Nanobody variants against the Fe2OG dioxygenase domain of Patl_2273

The target was the Fe2OG dioxygenase domain of the PKHD-type hydroxylase Patl_2273 from Pseudoalteromonas atlantica.

Target sequence: KIYPPKFNRYQGGEHYGLHVDASVMPIPNSHQMLRTDLSATLFLSEPKTYDGGELSIETQFGLQQIKLNAGSVILYPANSLHQVNPVTKGRRTASFFWIES

Starting nanobody, numbered sequentially along the chain: QVQLVESGGGLVQAGGSLRLSCAASGFTSSTDTDAWFRRAPGKEREFVAAIISNGGSTYYTDSVKGRFTISRDHAKNTVSLQMNSLRPEDTAVYYCARFRNGLILLQDGQYDYWGQGTRVTVSA

Co-folded model of the target and the binder:
Amino acid sequence: KIYPPKFNRYQGGEHYGLHVDASVMPIPNSHQMLRTDLSATLFLSEPKTYDGGELSIETQFGLQQIKLNAGSVILYPANSLHQVNPVTKGRRTASFFWIES
Amino acid sequence: QVQLVESGGGLVQAGGSLRLSCAASGFTSSTDTDAWFRRAPGKEREFVAAIISNGGSTYYTDSVKGRFTISRDHAKNTVSLQMNSLRPEDTAVYYCARFRNGLILLQDGQYDYWGQGTRVTVSA
Repeated sequence: KIYPPKFNRYQGGEHYGLHVDASVMPIPNSHQMLRTDLSATLFLSEPKTYDGGELSIETQFGLQQIKLNAGSVILYPANSLHQVNPVTKGRRTASFFWIES
Repeated sequence: QVQLVESGGGLVQAGGSLRLSCAASGFTSSTDTDAWFRRAPGKEREFVAAIISNGGSTYYTDSVKGRFTISRDHAKNTVSLQMNSLRPEDTAVYYCARFRNGLILLQDGQYDYWGQGTRVTVSA
């Protein structure tokens, strides 16, 4: 069960600070709720086209900095503390969605 | 039924101030991101500012930083945009939007709920 994907584009120093995602989301135009077991980030910009913009995730094995090729997806626990580092050059486009497993 | 209703628009001279409000009704309790977008004549709707619920993180587009302040009153379930030092280029219809998670979405069309808009005109 997948929440409808969202798209976001950062540039010019834009970022998203340290946070965890909500644990439950109401599905638009529905009485249904989705439990957010996993967060997903689909990278849509090639990493060489922008500076910064790493997805930074705190894990039990330490801080992971993630900047994948366009077309790649990473899944991580929605209750993980994470952020998107500032995009200081170029444009970072990504899609975000949530999965009830 | 859920609803977002903007108010507080009007005509103001350059250098003046306005405070916009967005009243939210019918929503269940959740972590939300509330945002203001604006559409100037002949232009696409653009992001202005956002705030995550509980008076949390805020974000502003560069052209309004230092002049506009977004705030949320949880008890009244309203989001406000205080607009100071207004310029003619701030003339637009201003829209309130809500996403039912704590993710700041900068692009038009990504928020799930929208108000009808309130018109702001800044005269030279």

All structures and binding changes were computed predictions, with nothing measured at the bench.

1. The CDR3 swap F99L sent computed binding sharply down. F99 had rested against target Y3, K6, M25 and W98, whereas the mutant could not be placed reliably. Leucine is also hydrophobic, but it probably lacked the breadth of the ring needed to cover this patch. The starting design remained the parent sequence.

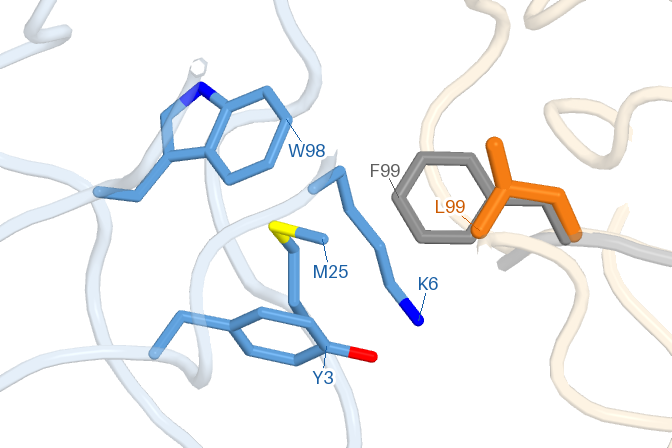
F99L laid onto the parent pose, with the old side chain gray, the new one orange, and target Y3, K6, M25 and W98 blue. In every panel, a dashed line is a polar contact in that particular model; a bond that most other predictions lack is treated as absent in the text.

2. With I104W in CDR3, computed binding fell steeply. I104 had hydrogen-bonded through its backbone to target strand residues N8 and Y10 while lying against target Y16. No dependable complex emerged with tryptophan, whose bulk may have pushed that backbone out of register. I104 was kept.

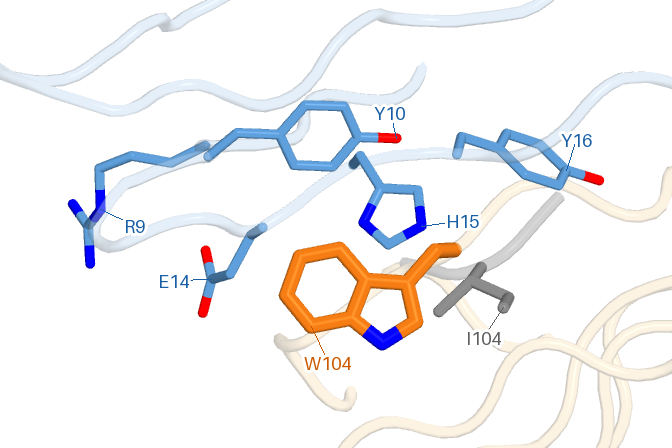
I104W with target R9, Y10, E14, H15 and Y16.

3. Q110E, also in CDR3, lowered computed binding greatly. Q110 had contacted target F7 and made two hydrogen bonds, one from its own backbone to target K6 and one to the backbone of F7. The mutant's pose was uncertain, but glutamate lacks glutamine's amide donor and may have been unable to keep the F7 bond. The swap was dropped.

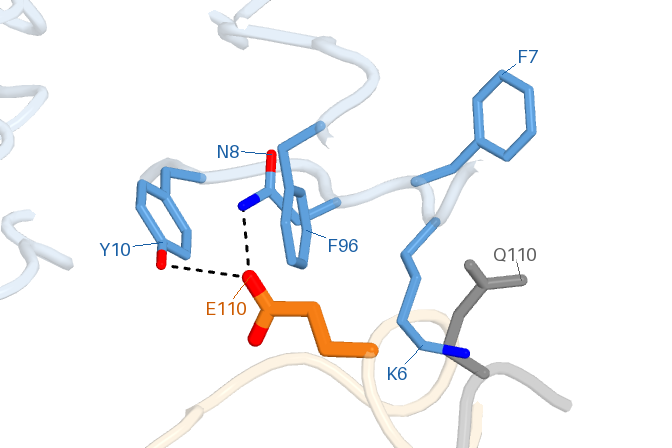
Q110E with target K6, F7, N8, Y10 and F96.

4. Computed binding went down with the CDR2 swap Y59S. The tyrosine had leaned on target E14 and hydrogen-bonded to it, and the serine mutant had no well-defined placement. Serine retains a hydroxyl but was probably too short to reach that target loop, so Y59 stayed.

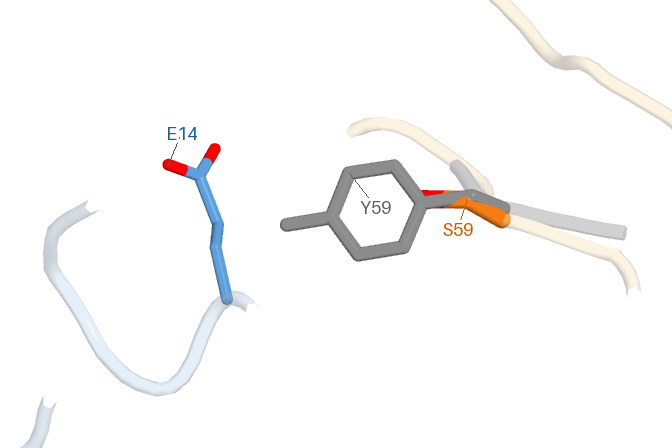
Y59S with target E14.

5. The CDR3 mutant Y113L showed a large drop in computed binding and was set aside. Y113 had only grazed target P28, and the mutant gave no trustworthy pose, so the contacts did not explain the size of the loss. The ring may have supported the shape of CDR3 itself.

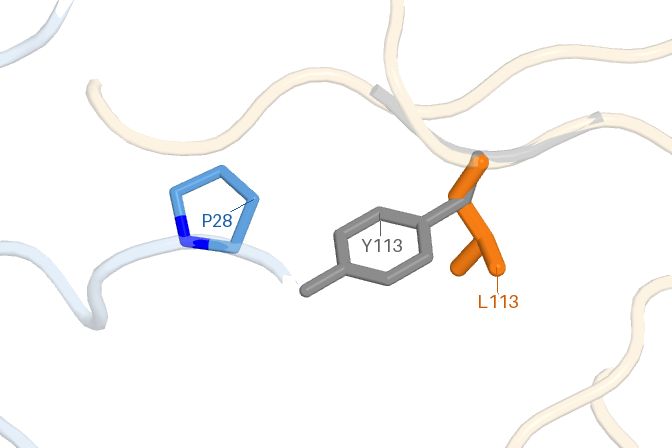
Y113L laid onto the parent pose, with target P28.

6. Q107R in CDR3 took computed binding far below that of the parent sequence. Q107 had lain along target N8 and R9, hydrogen-bonding to the R9 backbone. The new contacts could not be established, though a longer, positively charged side chain plausibly sat poorly beside the target's arginine. Q107 was retained.

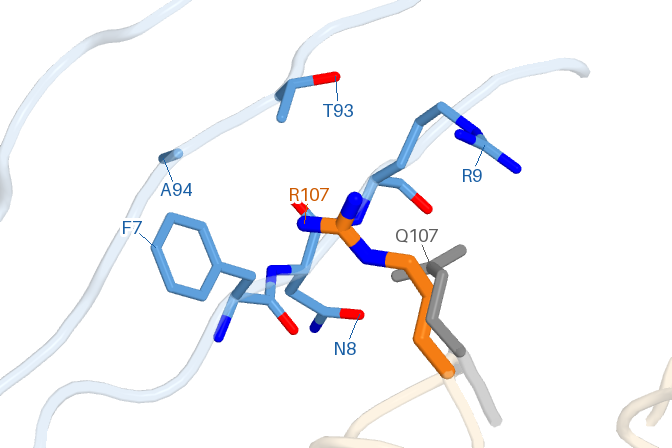
Q107R laid onto the parent pose, with target F7, N8, R9, T93 and A94.

7. For Q110Y, computed binding went down by a wide margin. The glutamine's hydrogen bonds to target K6 and F7 gave way to an unresolved interface. A rigid aromatic ring probably could not reproduce the amide's fit against the strand backbone, and the parent sequence stood.

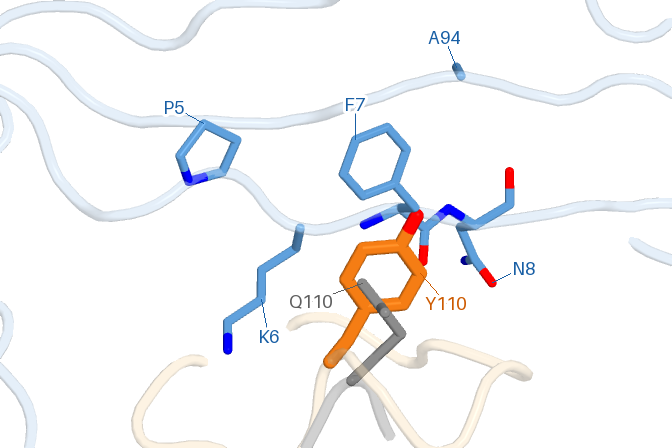
Q110Y laid onto the parent pose, with target P5, K6, F7, N8 and A94.

8. The swap Q110I cut computed binding heavily and was discarded. No reliable pose was found, and isoleucine has no polar group to offer the backbone of target F7. Together with the glutamate and tyrosine mutants, this suggested that the position depended on glutamine's slender shape and neutral amide.

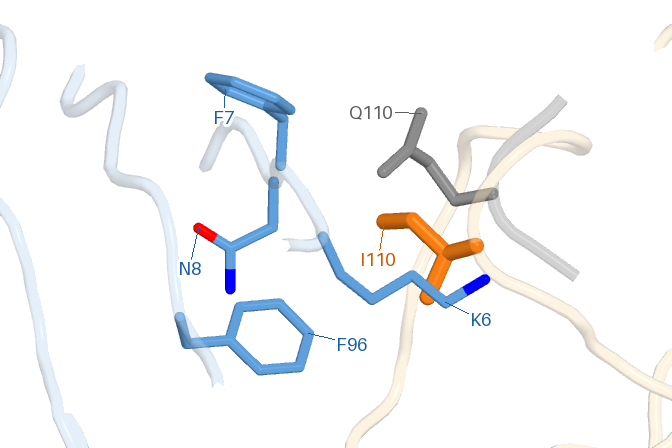
Q110I with target K6, F7, N8 and F96.

9. L106V in CDR3 brought a steep fall in computed binding. L106 had nestled against target Y10 and E14, with a backbone hydrogen bond to target N8. The mutant's placement was doubtful, but the shorter, beta-branched valine may have fallen short of those side chains. The parent sequence was unchanged.

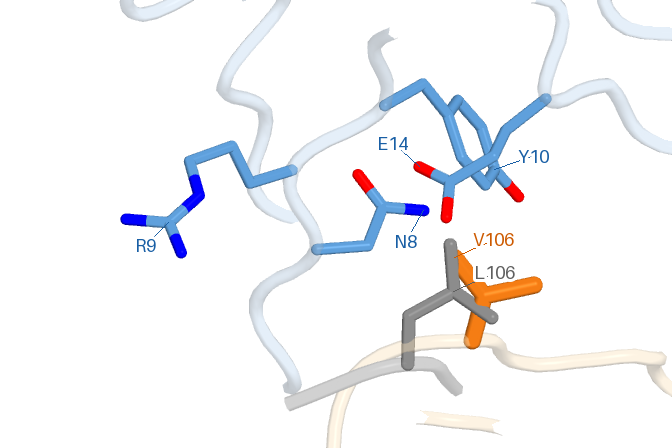
L106V with target N8, R9, Y10 and E14.

10. With the CDR3 swap N101F, computed binding declined. N101 had touched target A22 and M25 and hydrogen-bonded to the A22 backbone. Phenylalanine gave no convincing pose, perhaps because its ring crowded this part of the target, and it was not carried forward.

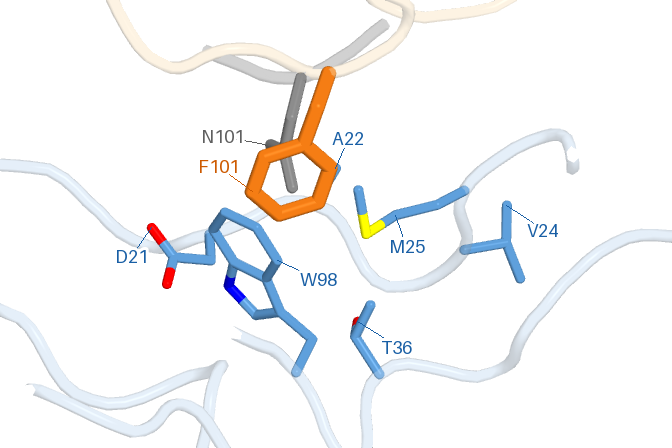
N101F with target D21, A22, V24, M25, T36 and W98.

11. L103Y in CDR3 raised computed binding. Like the leucine, Y103 sat against target Y16, F96 and W98 and made a backbone hydrogen bond to Y16. It also reached target H19 and D21 and hydrogen-bonded to D21 and H82. Tyrosine seemed to suit a pocket with both aromatic walls and polar partners for its hydroxyl. Although binder I52 lost contact with target Y16, and binder L105 with target K6, this mutant became the parent sequence.

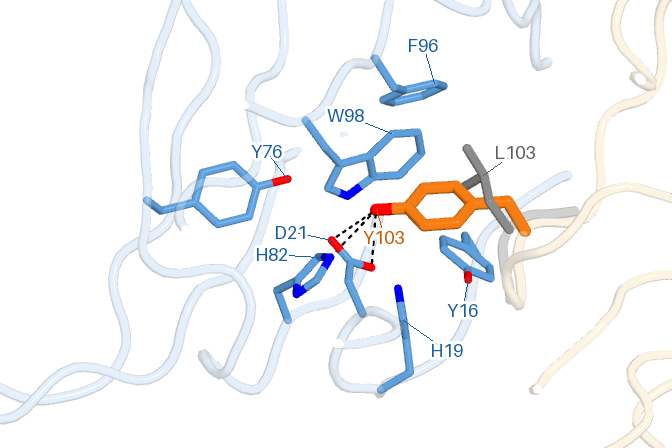
L103Y with target Y16, H19, D21, Y76, H82, F96 and W98.

12. Computed binding dropped sharply with N101L. In the new parent sequence, N101 had contacted target A22, M25 and W98 and still hydrogen-bonded to the A22 backbone. The leucine mutant could not be positioned with confidence and was dropped. As with phenylalanine, hydrophobic bulk appeared to fit poorly here.

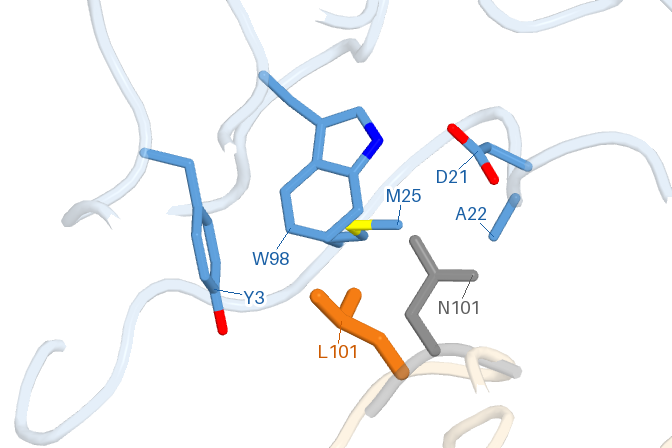
N101L with target Y3, D21, A22, M25 and W98.

13. The swap N101G moved computed binding up. Glycine gave up the hydrogen bond to target A22 and only brushed A22 and M25. Elsewhere, binder I104 gained a backbone hydrogen bond to target Y16, and binder L105 regained target K6. Binder F99 lost target M25 and W98, and binder Y103 lost its hydrogen bond to target D21. These mixed changes did not clearly explain the gain, but a flexible residue with no side chain may have let CDR3 settle with less strain. G101 joined Y103 in the parent sequence.

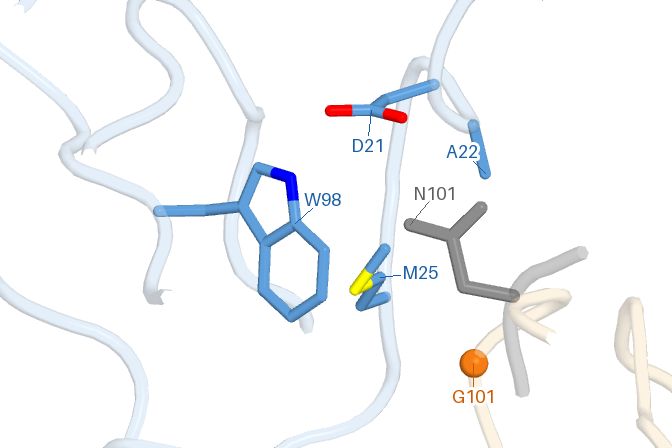
N101G with target D21, A22, M25 and W98.

14. L105S in CDR3 pulled computed binding far down. L105 had lain against target K6 and F96, while the serine mutant had no dependable pose. A small polar residue probably could not replace leucine's nonpolar contact with the lysine's carbon chain and the phenyl ring. L105 stayed.

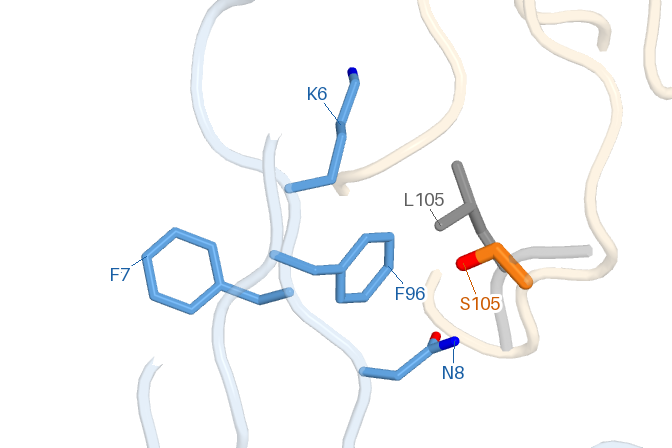
L105S laid onto the parent pose, with target K6, F7, N8 and F96.

15. F99L, now made alongside G101 and Y103, again caused a large fall in computed binding and left the pose uncertain. By this stage F99 had contacted only target Y3 and K6, so its value apparently did not rest on target M25 and W98 alone. The phenylalanine was kept.

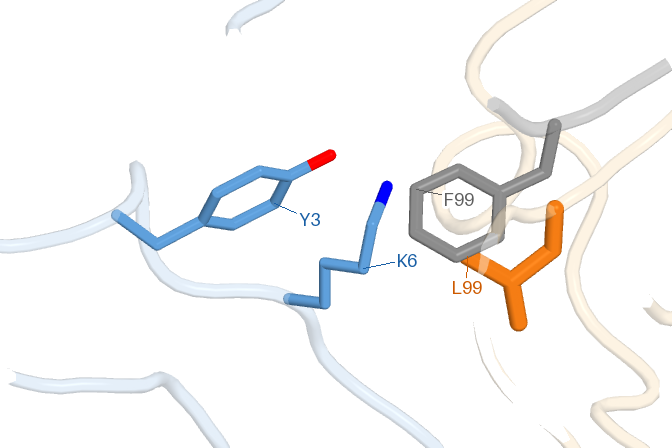
F99L with target Y3 and K6.

16. The mutant L106G had much lower computed binding than the parent sequence and was set aside. It yielded no credible complex. Removing the side chain presumably left target Y10 and E14 uncovered and may have loosened the backbone that hydrogen-bonded to target N8.

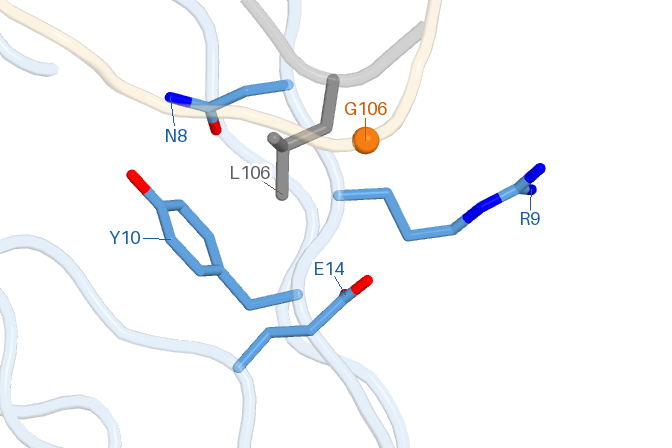
L106G with target N8, R9, Y10 and E14.

17. With L106Y, computed binding went up. Y106 preserved the backbone hydrogen bond to target N8 and the contacts with Y10 and E14, and it extended to target H15, hydrogen-bonding to its backbone. Binder Y59 shifted its own hydrogen bond from the backbone of target H15 to that of G17, and both it and binder I52 came against target Y16. Binder I104 lost its backbone bond to target Y16, and binder L105 lost target K6. Given the losses with valine and glycine, greater reach seemed the likely advantage, and the swap was kept.

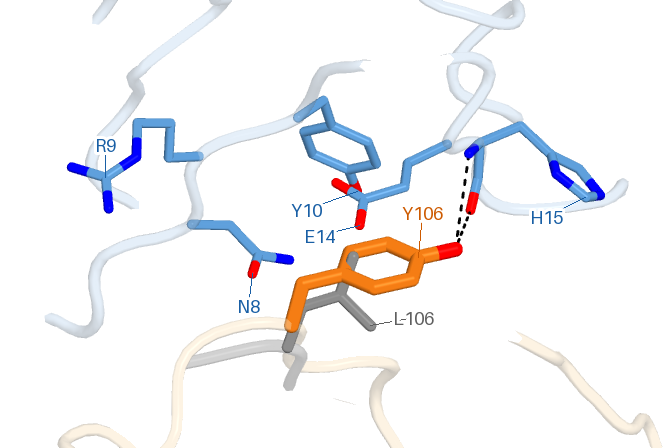
L106Y with target N8, R9, Y10, E14 and H15.

The best design overall combined N101G, L103Y and L106Y. Its computed binding was far above that of the starting nanobody, and its interface was predicted with confidence.

Final sequence: QVQLVESGGGLVQAGGSLRLSCAASGFTSSTDTDAWFRRAPGKEREFVAAIISNGGSTYYTDSVKGRFTISRDHAKNTVSLQMNSLRPEDTAVYYCARFRGGYILYQDGQYDYWGQGTRVTVSA

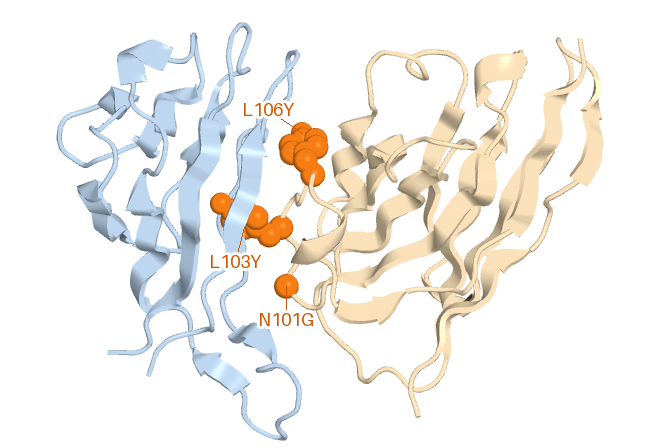
The whole final complex, with the target pale blue, the binder pale orange, and the changed positions 101, 103 and 106 as orange spheres.

Against this target, the predictions favored a CDR3 that followed the strand from target K6 to Y10. In the final model, binder I104 and Y106 made backbone hydrogen bonds to target N8, and binder Q107 and Q110 bonded to the backbones of target R9 and F7. Binder D112, which was never varied, formed a salt bridge with target K6.

Around that strand, the predictions favored aromatic side chains on the binder: tyrosine at 103 among target Y16, D21, F96 and W98, tyrosine at 106 reaching target H15, tyrosine at 59 beside the same loop, and phenylalanine at 99 against target Y3 and K6. They also favored glycine at 101, the aliphatic I104 and L105, and retention of Y113 despite its minimal contact. The changes to avoid, by computed binding, were smaller side chains at 59, 99, 105, 106 and 113, hydrophobic bulk at 101, tryptophan at 104, arginine at 107, and acidic, aromatic or branched replacements for Q110.